The target is a bacterial CheW-like domain protein.

Target sequence: MTDLVLVFALGGRRAALPTDVLHSVVELDAVCPIPRAPEFVLGLSALRSHTLTVVDAAAALGIAAPRAAVEGSRAAIVDFEGHRYALVVDSIDDVAERLSEPTPVPGETGPGWQRASEGLIETARGPAMLLSLGALIAGPGAMAA

Starting binder sequence: SREEAVERLLKAIPEELERLFDFSTLFPLRRAEEAGDEERARRWRERAREEEERLRQGFREYEELKRRLRREARQ

Computed backbone of the complex, before any changes:
């Protein structure tokens, strides 16, 4: 059984998400802000006949201010509990084989990573922080999972 | 078309505001109540009251956004 993850950069670290939640990687069109949404929710964007909730992943971790403009950025399109999100990250690498179960991360990573990370995994592209999609999308005000 | 995209986004915004409120407050509240964790449930009830005002402000600002986008789409 092949266990694949999408590998990407976020906040200066390598991160990963399971490909079973990954729909595609696209370049974003314009994003329409949602008035008074949490700051890490950049807004809505259209993809074909669907709408996407655009999330700034670093802002959702609480490690950066939300980006002001993301049109043209590559984003990972993911599904969570019946809703489709576009995750804006620092950069998208590639799909890679997951080679281990998550283990505790040595050292201090900060409250955002502690909340949203399930641990460190080995991948064919190097060690990566495995993200909990639900914990990430809940945002920096949420309690740790 | 641009007009079709604008109308799709306008229809989605009120629904997304409510969904974000539900996810960020009501869902954690329900989980705390199901677990019997009254201290967490009390905290989430307080958070939900604070977020109701944010939601109302979002709907008010949405009305202005709606007018602006419709005006721009007609130009």
């Amino acid at each position: 059984m092949t266990d694949l993850v999408l590998v990407f950069a976020l906040g200066g670290r390598r991160a990963a998400l399971p490909t079973d939640v990954l729909h595609s990687v696209v370049e974003l069109d314009a994003v329409c802000p949602i008035p008074r949404a949490p700051e890490f929710v950049l807004g809505l964007s259209a993809l074909r006949s669907h709408t996407l909730t655009v999330v700034d992943a670093a802002a959702a971790l609480g490690i950066a201010a939300p980006r002001a403009a993301v049109e043209g950025s590559r984003a990972a399109i993911v599904d969570f509990e019946g809703h489709r999100y576009a995750l804006v990250v620092d950069s998208i690498d590639d799909v890679a084989e997951r080679l281990s179960e998550p283990t505790p991360v040595p050292g201090e990573t900060g409250p955002g990573w502690q909340r949203a990370s399930e641990g460190l995994i080995e991948t064919a592209r190097g060690p990566a922080m495995l993200l909990s999609l639900g914990a990430l999308i809940a945002g920096p005000g949420a309690m740790a999972a | 078309s641009r007009e079709e995209a604008v109308e799709r986004l306008l229809k989605a915004i009120p629904e997304e505001l409510e969904r974000l409120f539900d996810f960020s407050t009501l869902f954690p509240l329900r989980r705390a109540e199901e677990a019997g964790d009254e201290e967490r449930a009390r905290r989430w009830r307080e958070r939900a009251r604070e977020e109701e005002e944010r939601l109302r402000q979002g709907f008010r600002e949405y009305e202005e956004l709606k007018r602006r986008l419709r005006r721009e789409a007609r130009q």

All structures and outcomes described here are computational predictions, and none has been measured in an experiment.

The replacement R54W, in the binder's second helix, gives a poorer predicted binder than the starting design, which serves as the reference until a variant improves on it. Arg54 lies against target Arg36 and hydrogen-bonds to its backbone, whereas the tryptophan variant cannot be placed reliably on the target. A rigid indole probably cannot reach this loop's backbone as a long, flexible arginine does.

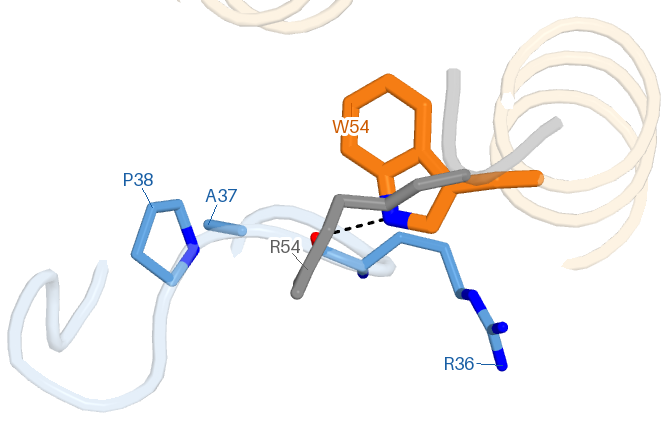
R54W beside target Arg36, Ala37 and Pro38, with the old side chain in gray, the new one in orange and target residues in blue. Throughout, dashed lines are the polar contacts of just the one model drawn; the text follows the consensus of the predictions, so the two can differ.

Combining R8T in the first helix with E61W in the second is predicted to weaken binding. Binder Arg8 only grazes the target, but Glu61 rests on target Pro35 and Arg36 and forms a salt bridge with the latter. The variant has no dependable binding mode. Loss of the charge pair is a plausible cause, although the two replacements are not separated.

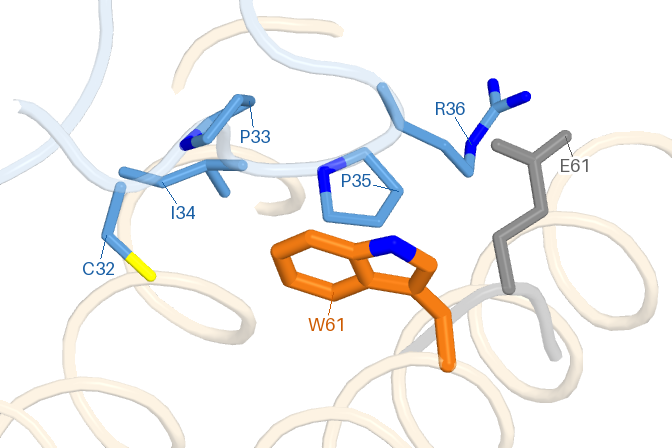
E61W with the target stretch from Cys32 to Arg36.

A variant carrying A12S and R19K, both in the first helix, comes out behind in the prediction. In the reference, Ala12 lightly touches target Leu44 and Thr51, while Arg19 packs against and hydrogen-bonds to target His83 and Tyr85. Lysine may be unable to reproduce those interactions, but the variant's placement is too uncertain to tell, and the serine could also contribute.

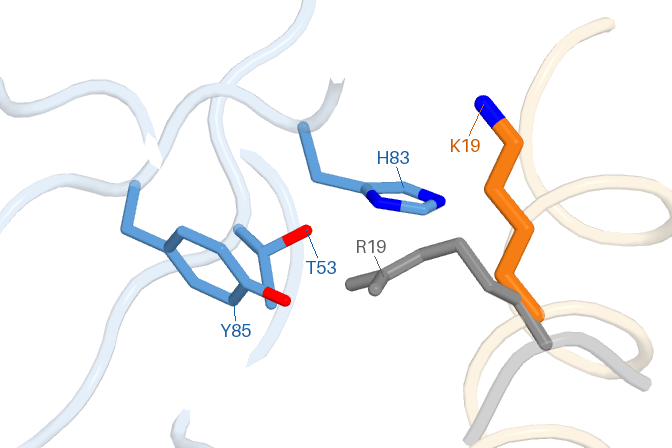
R19K near target Thr53, His83 and Tyr85.

E61A alone makes a poorer predicted binder. Alanine removes the carboxylate that pairs with target Arg36 and most of the side chain that covers Pro35, and no well-defined complex emerges. Since this replacement adds no bulk, it suggests that the glutamate itself is valuable opposite the positively charged loop.

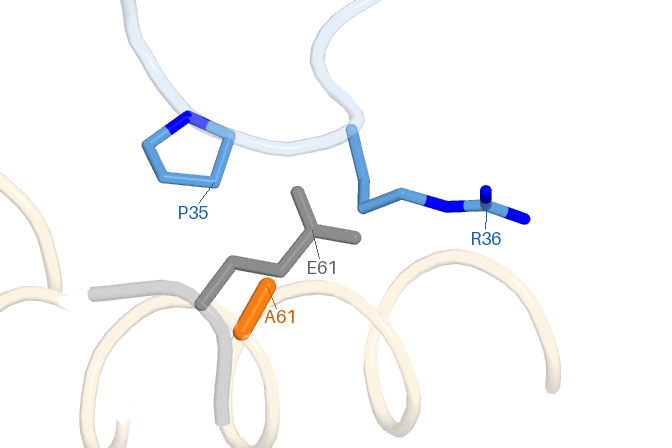
E61A opposite target Pro35 and Arg36.

R19Y is predicted to strengthen binding, and this variant becomes the reference. Tyr19 keeps the packing on target His83 and the hydrogen bond to Tyr85, while binder Glu16 takes over hydrogen bonding to His83. An aromatic ring tipped with a hydroxyl seems well suited to these polar aromatic residues, and it has less flexibility to lose on binding than arginine.

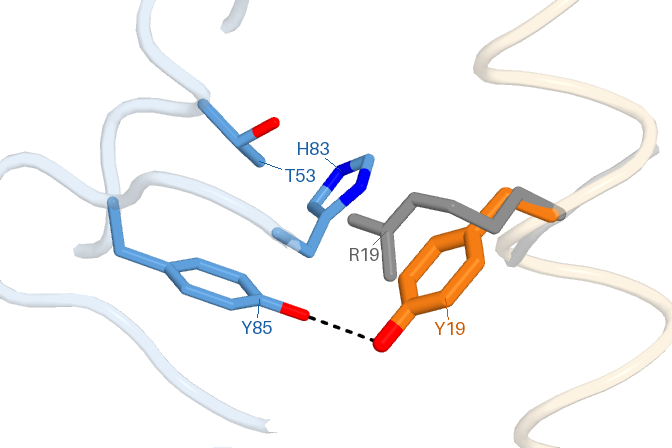
R19Y alongside target Thr53, His83 and Tyr85.

With S24L in the first helix and L65Q in the second, the design comes out ahead in the prediction, and both replacements are carried forward. Binder Ser24 has no steady partner, whereas Leu24 reaches the nonpolar target residues Pro38 and Ala138. Gln65 preserves the leucine's contact with target Pro35 and adds a hydrogen bond to the backbone of Pro33. Binder Tyr19 also settles against target Tyr85. The gain could come from the added packing, the added hydrogen bond or both.

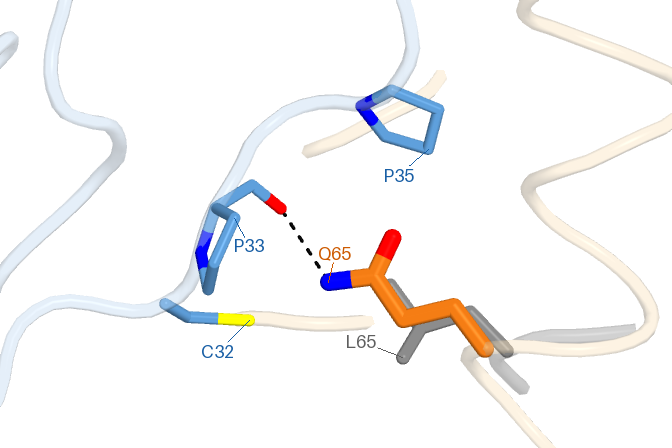
L65Q next to target Cys32, Pro33 and Pro35.

R8Q leaves predicted binding essentially unchanged and is not retained. Where the arginine brushes target Arg48, the glutamine hydrogen-bonds to the backbone of target His50, and binder Ala12 gains contact with target Thr51. The new hydrogen bond may do little more than repay the cost of taking its partners out of water.

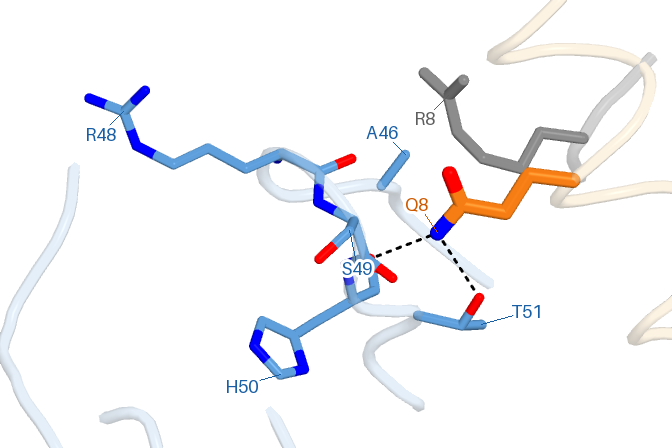
R8Q with target Ala46 and the segment from Arg48 to Thr51.

L69M, toward the end of the second helix, yields a better predicted binder and the new reference. Leucine scarcely reaches target Cys32, but methionine packs against it, presumably because its longer, unbranched side chain can close the gap. Elsewhere, binder Leu24 gains contact with target Phe40.

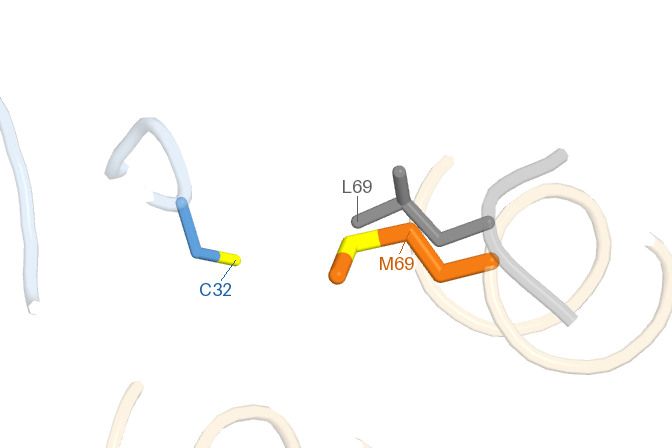
L69M beside target Cys32.

A5E, near the start of the first helix, comes out level in the prediction, so the reference stands. Unlike the alanine, Glu5 reaches target Ala46, and binder Arg8 gains a hydrogen bond to the backbone of target Arg48. Binder Leu9, however, loses its contact with target Ser45, and these changes may offset one another.

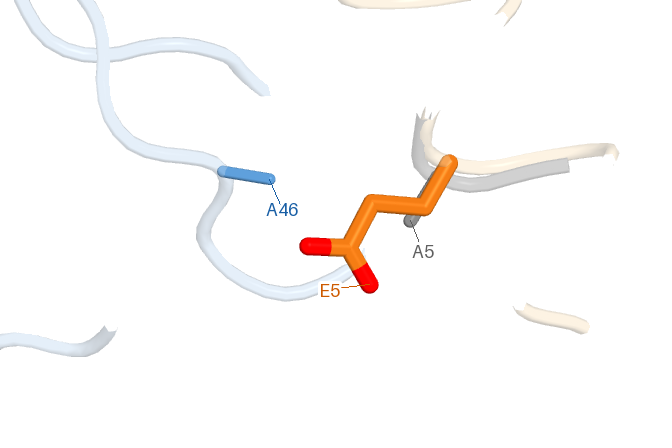
A5E beside target Ala46.

Together, R8K and R47A are predicted to weaken binding greatly. Lys8 hydrogen-bonds to the backbone of target Arg48 and Ser49, which the arginine only skims. In the second helix, Ala47 gives up the packing and backbone hydrogen bond that Arg47 makes with target Gly141. Binder Leu24 also loses target Phe40, while binder Arg54 gains target Pro38. Releasing the target's C-terminal loop at Gly141 is the likelier explanation, though neither replacement is examined alone.

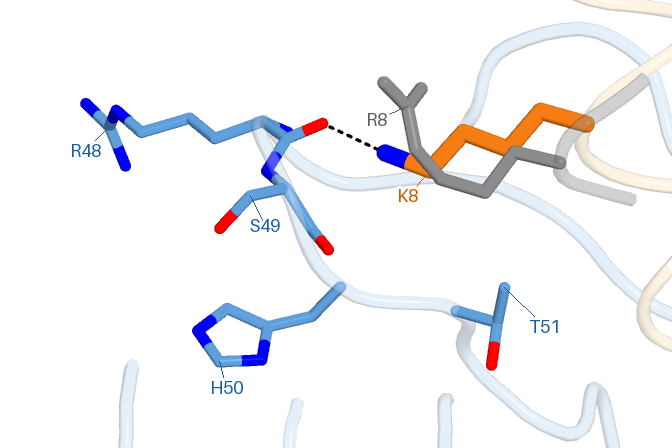
R8K with target Arg48, Ser49, His50 and Thr51.

The pairing of A12M with E61W falls far behind in the prediction. No reliable arrangement of the two chains is found, so only the old contacts can be interpreted. Tryptophan removes the salt bridge to target Arg36, and methionine may crowd target Leu44 and Thr51, which Ala12 already just touches. Their shares are unknown, but the result agrees with the other variants that lack Glu61.

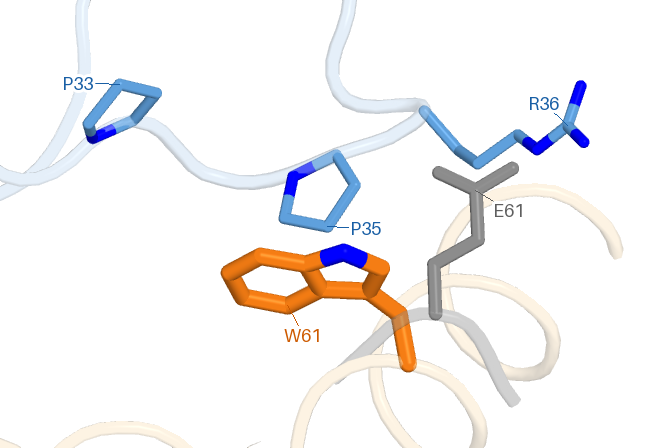
E61W near target Pro33, Pro35 and Arg36.

L17M with L24S, both in the first helix, makes no clear difference to predicted binding, and neither is kept. Binder position 17 shifts from target Ile34 to Pro35, and Ser24 abandons target Pro38, Phe40 and Ala138. Binder Arg8, Ile13 and Glu16 gain interactions, while Tyr19, Phe23 and Arg47 lose some. Either the gains compensate for the missing leucine, or Leu24 matters less than its contacts suggest.

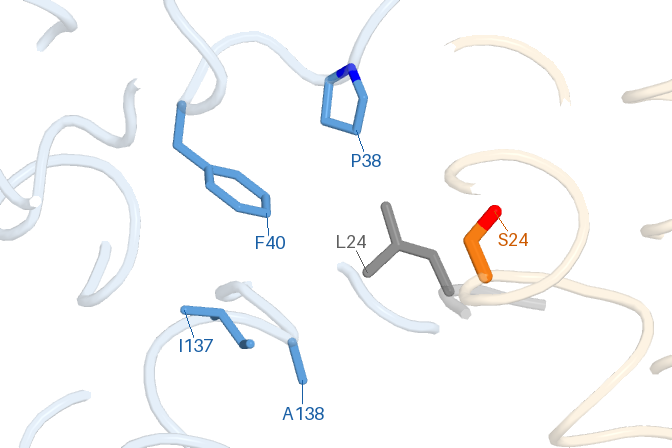
L24S facing target Pro38, Phe40, Ile137 and Ala138.

Q57W, in the second helix, produces a much poorer predicted binder. Tryptophan still lies against target Arg36 but lacks the glutamine's hydrogen bond to it, as an indole has no oxygen to accept one. Binder Arg54 also loses its hydrogen bonds to the backbone of target Arg36 and Ala37, and binder Leu24 loses target Phe40. New packing by binder Leu9 and Leu20 does not make up the difference. The bulky ring appears to disturb the wider polar network around this loop.

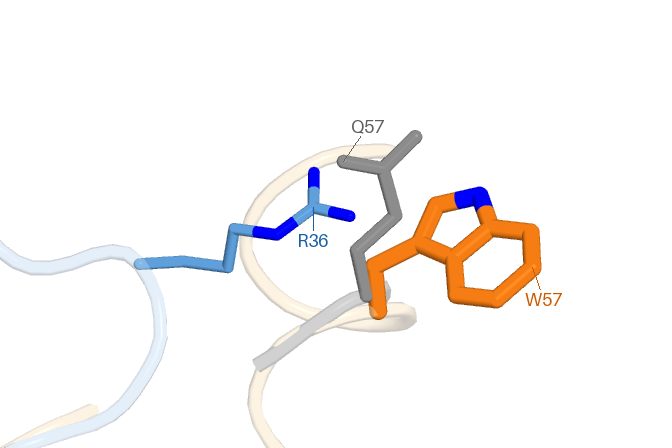
Q57W against target Arg36.

A5E combined with R8L comes out ahead in the prediction, and both enter the reference. Leu8 packs along target Ser49, His50 and Thr51, a stretch that arginine meets only loosely, and Glu5 again reaches target Ala46. Binder Leu9 exchanges target Ser45 for Cys32. Because A5E alone is neutral in the same background, the gain probably comes from the leucine, by itself or in concert with Glu5. This site seems to reward close packing more than the backbone hydrogen bonds offered by glutamine or lysine.

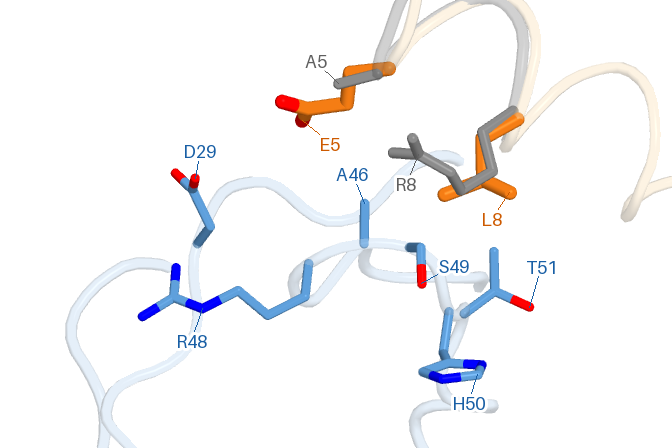
R8L and A5E with target Ala46, Ser49, His50, Thr51 and nearby residues.

The neighbouring replacements F23W and L24F are predicted to weaken binding. Trp23 keeps target Phe80 but loses the contacts that Phe23 makes with Ile137 and Ala138 on a target helix. Phe24 meets the same target residues as the leucine. The contacts therefore point to a poor fit of the larger ring at position 23, without excluding a cost at position 24.

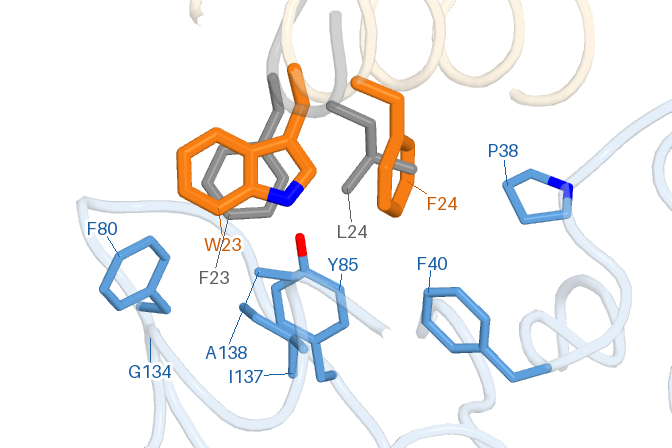
L24F and F23W among target residues including Pro38, Phe40, Phe80, Ile137 and Ala138.

A variant with L24M and R40E is a poorer predicted binder than the reference. Met24 retains target Ala138 but not Pro38 or Phe40, and binder Tyr19 stops packing on target Tyr85. In the second helix, Arg40 has a glancing contact with target Ala145, and Glu40 has no lasting one. Reduced packing may contribute, yet serine at position 24 is tolerated alongside L17M, so the charge reversal near the target's C-terminus may matter too. The contacts do not settle the cause.

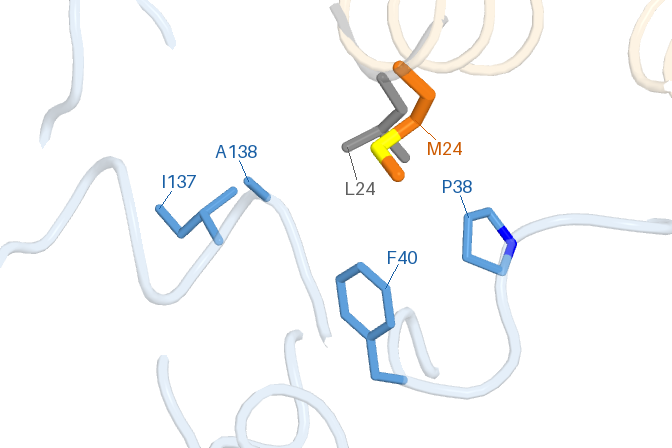
L24M near target Pro38, Phe40, Ile137 and Ala138.

T25I, in the first helix, has no appreciable effect on predicted binding and is not adopted. Neither threonine nor isoleucine makes steady contact with the target, so the added hydrophobic surface apparently has nothing to bind.

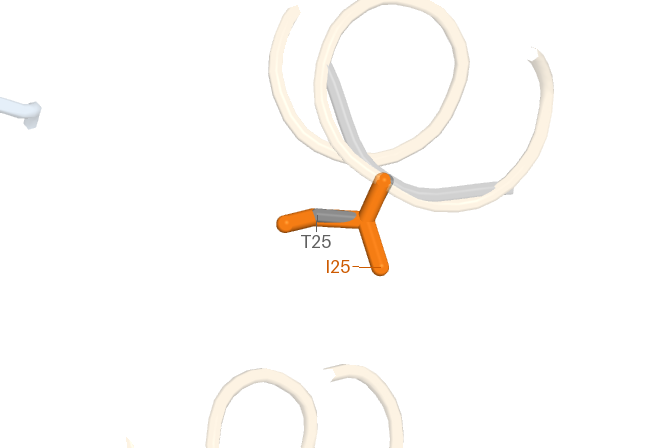
T25I, with no target residue close enough to be drawn.

The best design overall is thus the reference that carries A5E, R8L, R19Y, S24L, L65Q and L69M. It is a far better predicted binder than the starting design, and its interface is modelled with confidence.

Final binder sequence: SREEEVELLLKAIPEELEYLFDFLTLFPLRRAEEAGDEERARRWRERAREEEERLRQGFREYEEQKRRMRREARQ

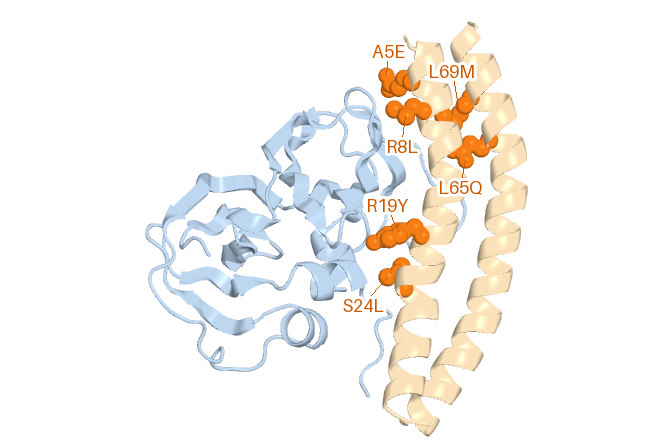
The whole final complex, with the target in pale blue, the binder in pale orange and the side chains that differ from the start as orange spheres.

Against this target, the predictions favor a first helix that presents mostly nonpolar side chains of moderate size. Binder Leu8 covers target Ser49 to Thr51, Leu9 meets target Cys32, Leu44 and Ala46, and Leu17 and Leu20 rest on target Ile34 and Val41, respectively. Binder Phe23 spans target Phe80, Ile137 and Ala138, with Leu24 on the adjacent patch, although the need for that leucine is less certain. Among these, binder Glu16 and Tyr19 supply hydrogen bonds to target Thr53, His83 and Tyr85, and tyrosine is preferred to arginine at position 19.

On the second helix, the predictions favor polar side chains matched to the target's loops. The clearest requirements surround target Arg36: an arginine at binder position 54 to bond to the backbone, a hydrogen-bonding glutamine at 57 and a glutamate at 61 for the salt bridge. Binder Arg47 and Gln65 add backbone hydrogen bonds at target Gly141 and Pro33, though their support comes only from paired replacements, and a long, flexible methionine at 69 reaches target Cys32.

The predictions disfavor tryptophan around the Arg36 loop and removal of binder Glu61. On the weaker evidence of paired replacements, they also argue against enlarging binder positions 12, 23 and 24 or shortening Arg47. Extra hydrogen bonding at position 8 and extra hydrophobic surface at position 25 bring no predicted advantage.